# Reading a nanobody interface against a DUF2158 domain-containing protein

The starting design is a nanobody that sits against the strands and adjoining loops of its target, a DUF2158 domain-containing protein. All structures and binding outcomes here come from computation rather than measurement.

Target sequence: MSFEPGDTVQLKSGGPLMTVEQVGKAAMTGEDTVWCVWFEKVGSRQARQEATFRPTSLEKSSPSYGGSFSVSRA

Starting nanobody: EVQLVESGGGLVQPGGSLRLSCAASGFTLRTGIMSWVRQAPGKGLEWIGRIQQLVPPEYNPSLQSLVTISRDNSKNTLYLQMNSLRAEDTATYYCARDSPPSDGFDYWGQGTTVTVSS

A model of the two together, with the target as the first chain:
Amino acid sequence: MSFEPGDTVQLKSGGPLMTVEQVGKAAMTGEDTVWCVWFEKVGSRQARQEATFRPTSLEKSSPSYGGSFSVSRA
Amino acid sequence: EVQLVESGGGLVQPGGSLRLSCAASGFTLRTGIMSWVRQAPGKGLEWIGRIQQLVPPEYNPSLQSLVTISRDNSKNTLYLQMNSLRAEDTATYYCARDSPPSDGFDYWGQGTTVTVSS
């Protein structure tokens, strides 16, 4: 399973919800890499954050929305 | 107007140590994905390592025992510590800002030259 630009992801170890901006290979090493961005509130401001990760460090994740209801399964 | 200015290069004896600096302006270093790269005379570019948020610095496996990358966000400055230097470490050393993986680096410094000579 590969990642695509626009996917929402998190580090498997925990951390912020991030958006995949680009997927490719690192220019100098050739290793698969996933470029991620996210924003953090610092007081009243938003600070743009970015990092690159190995695909094995990430998992796909869904943003949480209000207004959901739980459905019990049998 | 992003600018990167390396400094700290010079002559050093084999086995010696040297710390290079990269002063960044035009952007906040803390939010950048930053690499050190070197080029020996007549050779291609060799990636040394990268520093970014959330994960430890990452290094070229062939160099990882010799180098340490750090940054001082209050001075907007990136550092490369090099130890146990050898003649083959003679090169021009650049700091660069990573771009999307397929494009490589979008901004480079002018480089600082390190010469390791007995």
């Amino acid at each position: 399973m590969s990642f695509e630009p626009g996917d929402t992801v998190q580090l498997k170890s925990g951390g912020p919800l991030m958006t995949v901006e680009q997927v490719g290979k690192a220019a100098m090493t050739g290793e698969d890499t996933v470029w991620c961005v996210w924003f953090e509130k610092v007081g009243s401001r938003q600070a743009r954050q970015e990092a690159t990760f190995r695909p094995t460090s990430l998992e796909k994740s869904s943003p949480s929305y209000g207004g959901s209801f739980s459905v019990s399964r049998a | 107007e992003v600018q990167l200015v390396e400094s700290g290069g010079g002559l050093v004896q084999p086995g010696g140590s040297l710390r290079l600096s990269c002063a960044a302006s035009g952007f906040t270093l803390r939010t950048g994905i930053m690499s050190w790269v070197r080029q020996a005379p007549g050779k291609g570019l060799e990636w040394i390592g990268r520093i970014q948020q959330l994960v430890p610095p990452e290094y070229n496996p062939s160099l990882q025992s010799l180098v340490t990358i750090s940054r001082d966000n209050s001075k907007n400055t990136l550092y490369l510590q090099m130890n146990s230097l050898r003649a083959e470490d003679t090169a021009t050393y650049y700091c660069a800002r990573d771009s999307p993986p397929s494009d490589g680096f979008d901004y480079w410094g002018q480089g600082t030259t390190v010469t390791v000579s007995s």

Numbering runs sequentially along each chain, without an antibody scheme. In the binder's CDR2, Leu54 nestles among target Leu11, Pro16, Trp38 and Phe53, while Glu58 forms a salt bridge with target Arg54. CDR1 rests on target Glu50 and Ala51, framework Trp47 covers target Met28 and Thr29, and CDR3 reaches target Gln22, Met28 and Trp35. Every swap is made in the binder.

## 1. Pro100Gly/Phe105Leu

Does Pro100Gly/Phe105Leu improve binding, or is it a liability? It greatly improves predicted binding, and this candidate becomes the running best. Gly100 gives up most of proline's contact with target Trp35, while Leu105 reaches target Ala27 as well as Met28. Binder Asp98 now packs against target Trp35, Pro101 reaches target Val23, and Ser102 adds a backbone hydrogen bond to target Gln22. CDR3 seems to settle better, though this comparison cannot divide the credit.

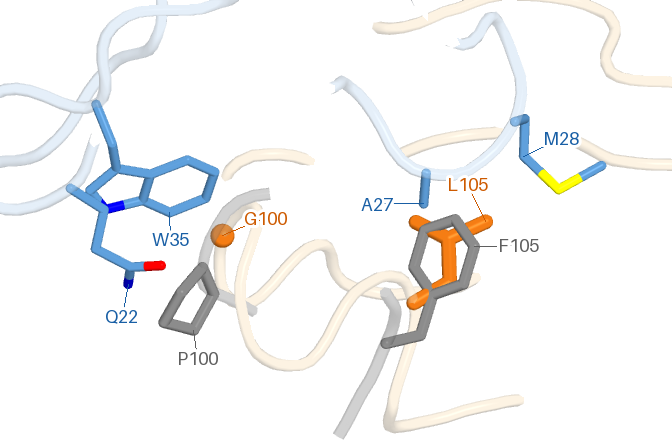
Pro100Gly/Phe105Leu, with old side chains gray, new ones orange, and target Gln22, Ala27, Met28 and Trp35 blue. The close-ups each come from a single predicted structure, whose polar contacts are dashed; the text goes by what most predictions agree on, which may be fewer bonds.

## 2. Gly100Val/Pro101Leu

Is it true that Gly100Val/Pro101Leu would leave binding unaffected? No, predicted binding drops sharply. Pro101 lies against target Gln22, Val23, Gly24 and Trp35, but neither replacement keeps a lasting contact. Binder Asp98 and Ser102 also lose their partners, suggesting that the bulkier pair unseats the loop.

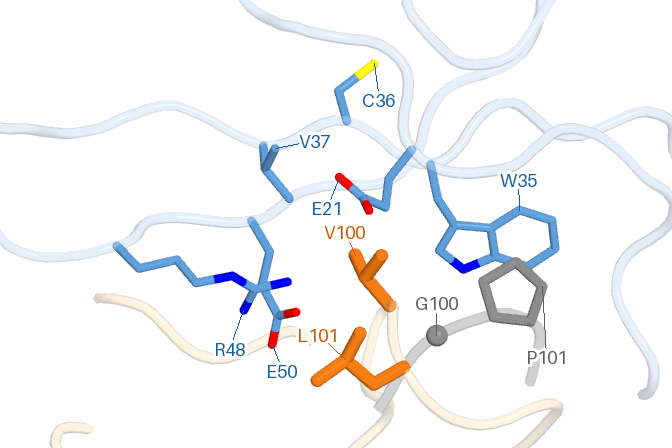
Gly100Val/Pro101Leu near target Glu21, Trp35, Val37 and Glu50, with the old binder overlaid on the new pose.

## 3. Gly100Pro

Does Gly100Pro improve complementarity at the interface? No, modelled binding worsens greatly. Proline presses on target Trp35 where glycine only brushes it, but binder Pro101 loses target Val23. Since Leu105 stays, this candidate isolates the value of glycine, whose backbone freedom may help its neighbour sit properly.

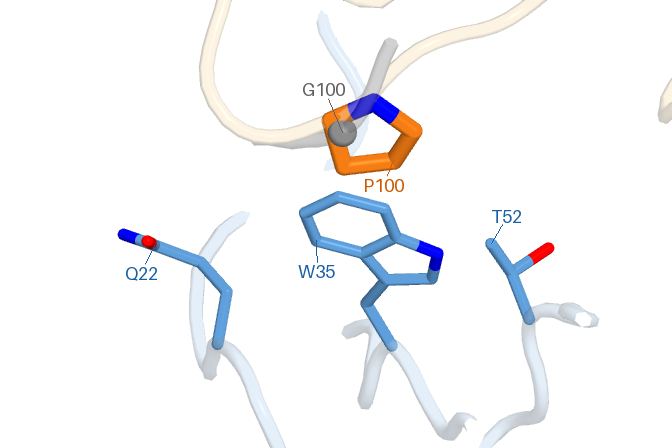
Gly100Pro beside target Gln22, Trp35 and Thr52.

## 4. Ser99Val

How would Ser99Val change the interaction? It is predicted to weaken it. This CDR3 serine only grazes target Gln22 and Trp35, whereas valine makes a backbone hydrogen bond to that glutamine. The contacts do not explain the loss.

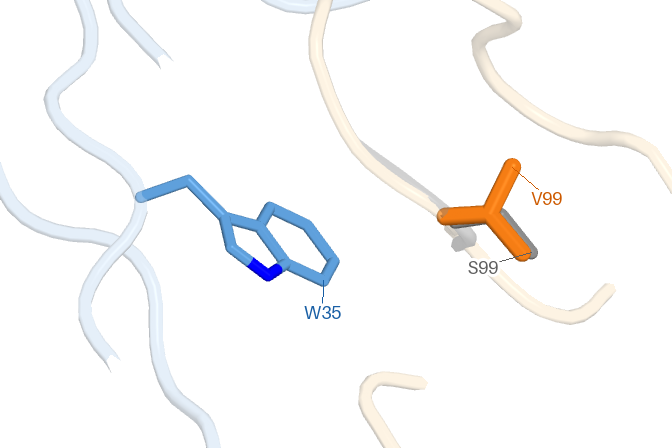
Ser99Val beside target Trp35.

## 5. Pro101Val

How does Pro101Val stack up against the running best? It falls far behind in predicted binding. Valine keeps target Gln22, Gly24 and Trp35 and adds a backbone hydrogen bond to the glutamine, but misses target Val23. Proline's ring may supply a loop shape that valine cannot hold.

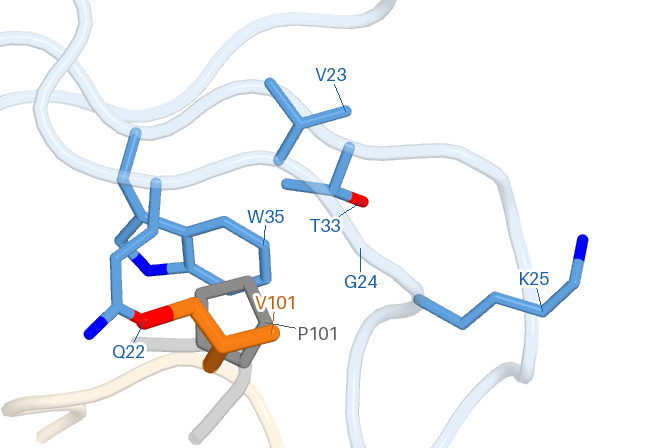
Pro101Val among target Gln22, Val23, Gly24 and Trp35.

## 6. Ile33Phe

The Ile33Phe candidate and the running best bind about equally: true or false? False; it is predicted to bind far worse. In CDR1, Ile33 fits against target Trp35, Glu50 and Ala51. With phenylalanine the binder cannot be placed reliably, perhaps because the ring is too large for that space.

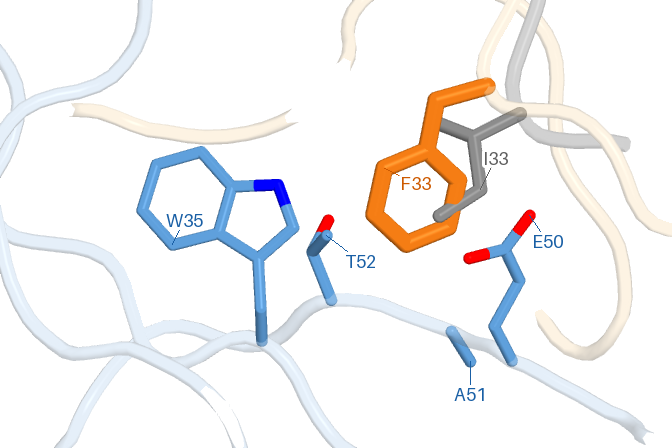
Ile33Phe with target Trp35, Glu50, Ala51 and Thr52.

## 7. Thr31Ser

Is Thr31Ser a help to binding or a liability? It improves predicted binding and joins Gly100 and Leu105 in the running best. Threonine only skims target Arg48, Gln49 and Glu50. Serine hydrogen-bonds to target Gln49 and pairs backbone to backbone with target Glu50. Shedding a methyl group plausibly lets CDR1 approach this strand more closely.

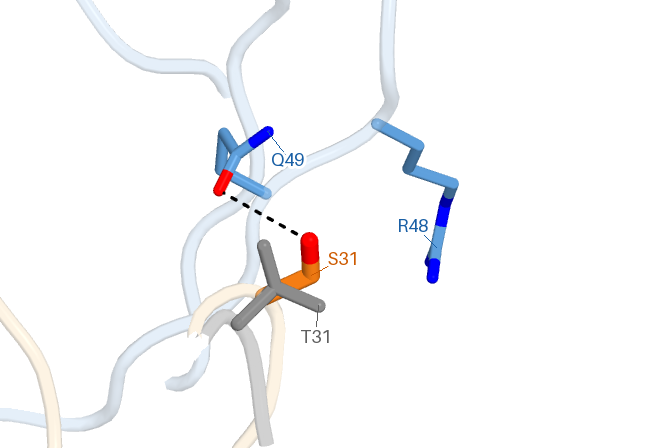
Thr31Ser beside target Arg48 and Gln49.

## 8. Leu105Asp

Would Leu105Asp leave binding unaffected? No, computed binding falls steeply. Leucine covers target Ala27 and Met28, while aspartate finds no stable partner. Binder Ile33 also loses target Trp35, Pro101 loses target Val23, and Ser99 loses the backbone hydrogen bond it makes to target Gln22 in the running best. A short, charged side chain probably suits this nonpolar patch poorly.

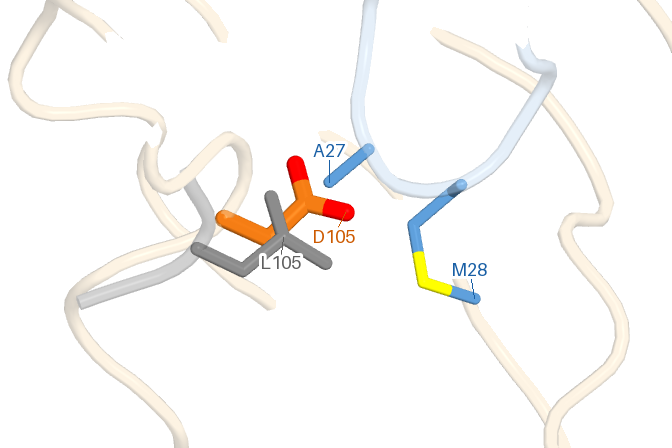
Leu105Asp beside target Ala27 and Met28.

## 9. Ser31Tyr/Leu105Phe

Does Ser31Tyr/Leu105Phe make the surfaces more complementary? No, predicted binding is much worse. Tyr31 leans on target Gln49 but forfeits serine's hydrogen bonds, while Phe105 retains leucine's partners, target Ala27 and Met28. The contacts point toward position 31, although neither swap is isolated here.

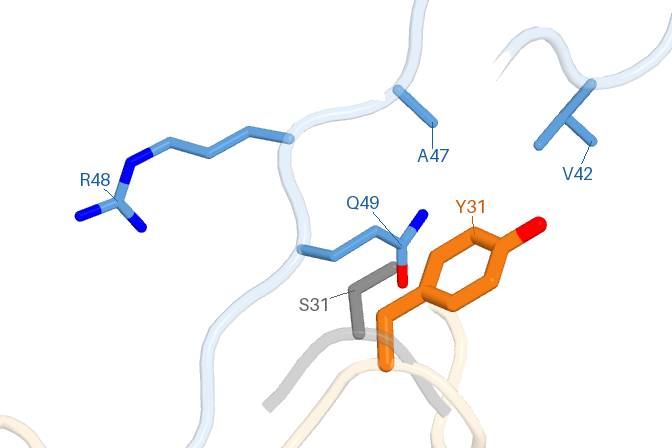
Ser31Tyr with target Val42, Ala47, Arg48 and Gln49.

## 10. Asp98Ser

What would Asp98Ser do to the interaction? It is expected to weaken it greatly. Aspartate rests against target Trp35, whereas serine merely brushes target Glu50. Binder Ile33 loses that tryptophan too, and Ser99 and Ser102 lose their backbone hydrogen bonds to target Gln22. New contacts with target Thr52 and Ala27 do not compensate, suggesting that Asp98 helps organize CDR3.

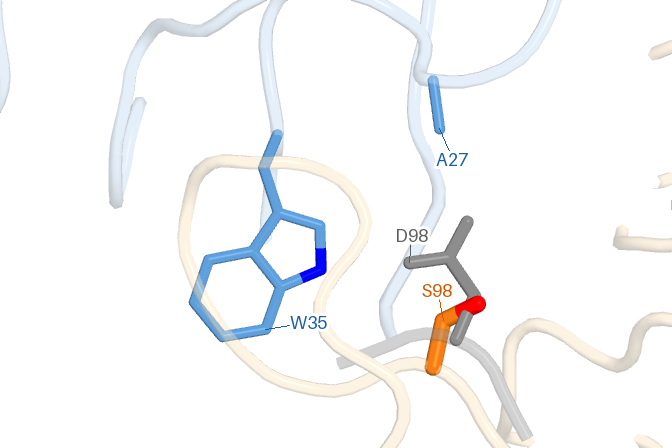
Asp98Ser with target Ala27 and Trp35.

## 11. Gln53Thr/Leu105Thr

Where does Gln53Thr/Leu105Thr stand against the running best? Its predicted binding is far behind. In CDR2, Gln53 lies against target Trp38 and hydrogen-bonds to target Gln49, while Leu105 in CDR3 covers target Ala27 and Met28. With both shortened, no dependable arrangement emerges, possibly because separate footholds weaken together.

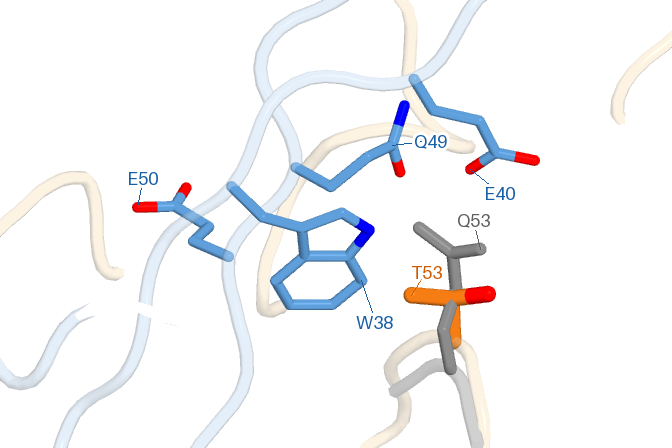
Gln53Thr, from the paired swap, with target Trp38, Glu40, Gln49 and Glu50.

## 12. Arg50Asn

True or false: the Arg50Asn candidate binds about as well as the running best? False; modelled binding is far worse. Arg50 in CDR2 only grazes target Ala26 and Thr52, yet asparagine leaves the binder's placement uncertain. Such light contacts do not explain so large a loss.

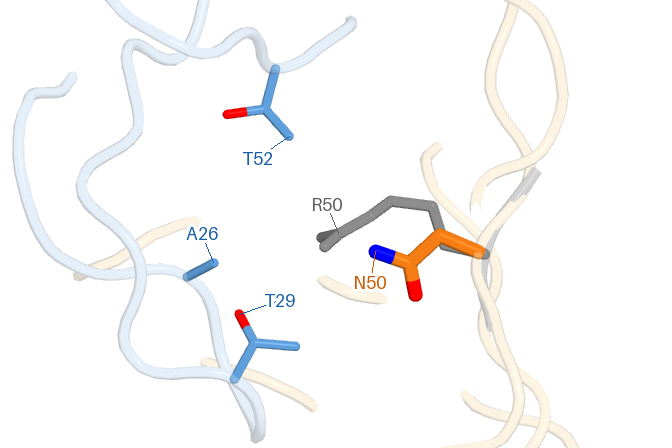
Arg50Asn overlaid on the earlier design's pose, near target Ala26, Thr29 and Thr52.

## 13. Gln52Tyr/Asp98Tyr

Does Gln52Tyr/Asp98Tyr aid binding, or is it a liability? It is a severe liability in the prediction. Binder Gln52 normally touches target Ala51 and hydrogen-bonds to the backbone of target Thr52, while Asp98 meets target Trp35. The tyrosines yield no trustworthy placement; either ring, or both, might crowd the interface.

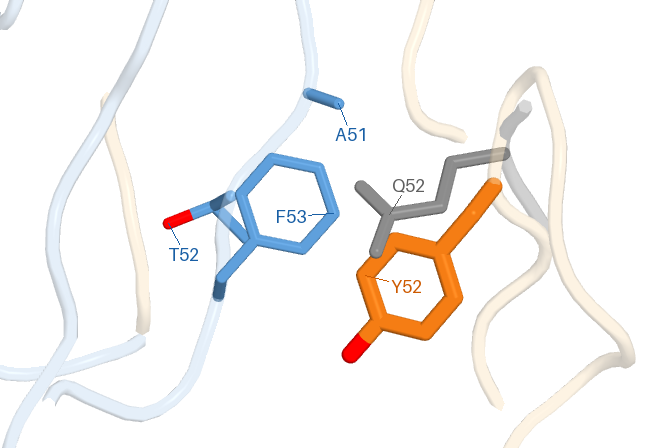
Gln52Tyr overlaid on the earlier design's pose, near target Ala51, Thr52 and Phe53.

## 14. Arg30Lys/Arg50Pro

Is it true that Arg30Lys/Arg50Pro makes no difference to binding? No, predicted binding drops heavily, and the complex becomes uncertain. Arg30 in CDR1 forms a salt bridge with target Glu40; lysine keeps the charge but has less reach. Proline replaces the light contacts at position 50 and may distort the binder's backbone. The effects cannot be separated.

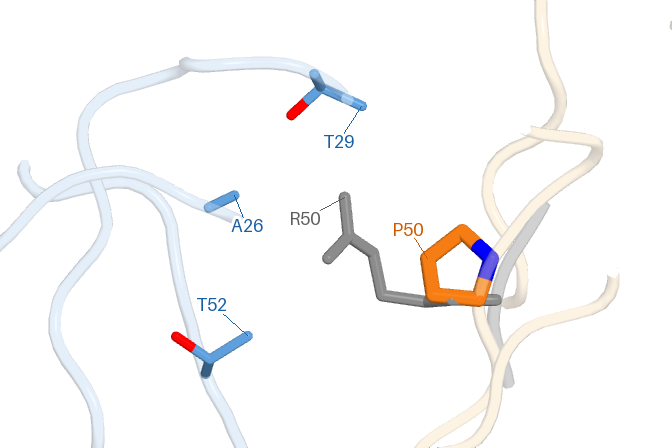
Arg50Pro overlaid on the earlier design's pose, near target Ala26, Thr29 and Thr52.

## 15. Gln53Tyr

Does Gln53Tyr improve the fit to the target? No, computed binding worsens greatly. Glutamine combines packing against target Trp38 with a hydrogen bond to target Gln49, whereas tyrosine gives no convincing bound arrangement. Its rigid ring may not fit where a slender, flexible side chain does.

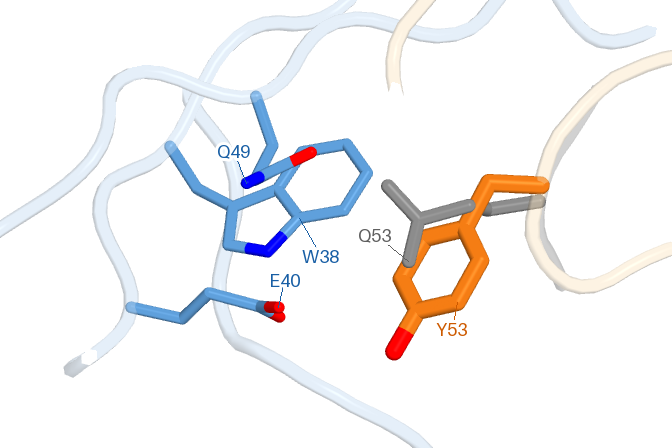
Gln53Tyr with target Trp38, Glu40 and Gln49.

## 16. Gln53Thr

How would Gln53Thr alone change the interaction? It is predicted to weaken it. Threonine still meets target Trp38 but loses the hydrogen bond to target Gln49, probably for lack of reach. The setback is milder than in candidate 11, suggesting that Leu105Thr adds to the damage there.

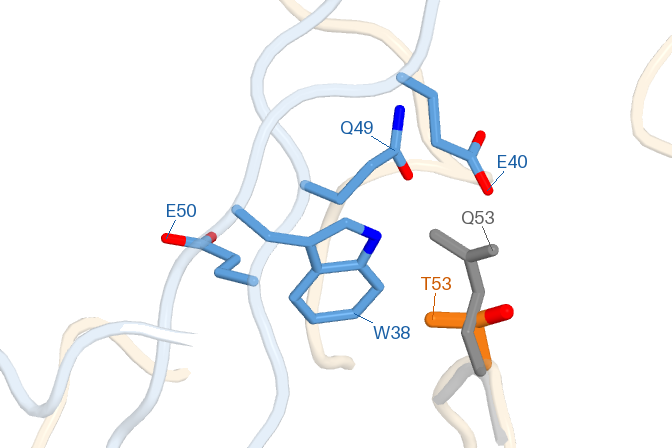
Gln53Thr with target Trp38, Glu40, Gln49 and Glu50.

## 17. Pro101Ile

How does Pro101Ile compare with the running best? It trails far behind in predicted binding. Isoleucine keeps all of proline's partners, but binder Ser99 and Ser102 each lose a hydrogen bond to target Gln22, and Leu105 leaves target Ala27. Binder Gln52 gains a hydrogen bond to target Thr52, while Glu58 approaches the like-charged target Glu31. As with valine, hydrophobic contact seems no substitute for proline's geometry.

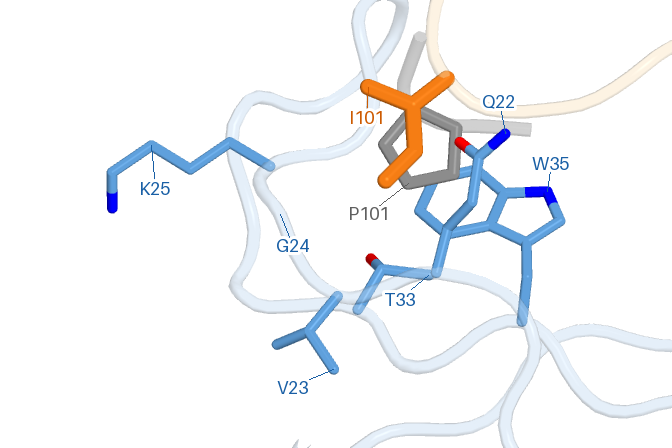
Pro101Ile among target Gln22, Val23, Gly24 and Trp35.

## What this target wants

The best design overall is candidate 7, carrying Thr31Ser/Pro100Gly/Phe105Leu. It has a confidently modelled interface and is predicted to bind far better than the start.

Final nanobody: EVQLVESGGGLVQPGGSLRLSCAASGFTLRSGIMSWVRQAPGKGLEWIGRIQQLVPPEYNPSLQSLVTISRDNSKNTLYLQMNSLRAEDTATYYCARDSGPSDGLDYWGQGTTVTVSS

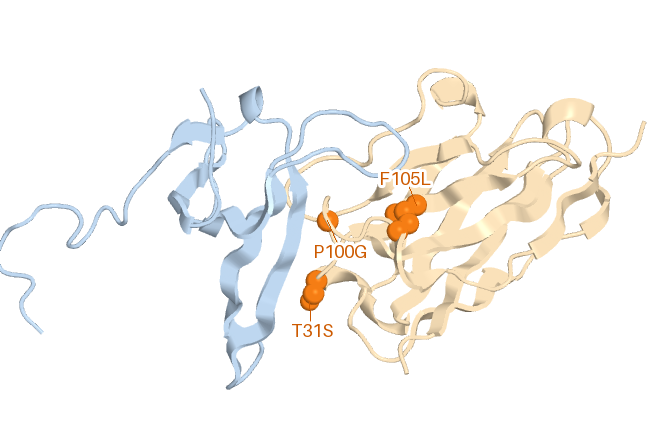
The whole final complex, with the target pale blue, the binder pale orange and side chains that differ from the start as orange spheres.

In CDR3, the predictions favor flexible Gly100 beside rigid Pro101, with Asp98 against target Trp35 and Ser99 and Ser102 hydrogen-bonding to target Gln22. A nonpolar side chain such as Leu105 suits target Ala27 and Met28.

Along the target strand from Gln49 to Thr52, they favor small, polar Ser31, aliphatic Ile33, and hydrogen-bonding glutamines at binder positions 52 and 53. Binder Trp47, Leu54 and Val55 supply hydrophobic packing, and Arg30 and Glu58 supply salt bridges, though none of these is varied alone.

The predictions argue against aromatic rings at binder positions 33 and 53, aspartate at 105, and replacing Arg50, Asp98 or Pro101. They also discourage extra bulk at 99 and 100, where even a swap that gains a local contact can lower predicted binding.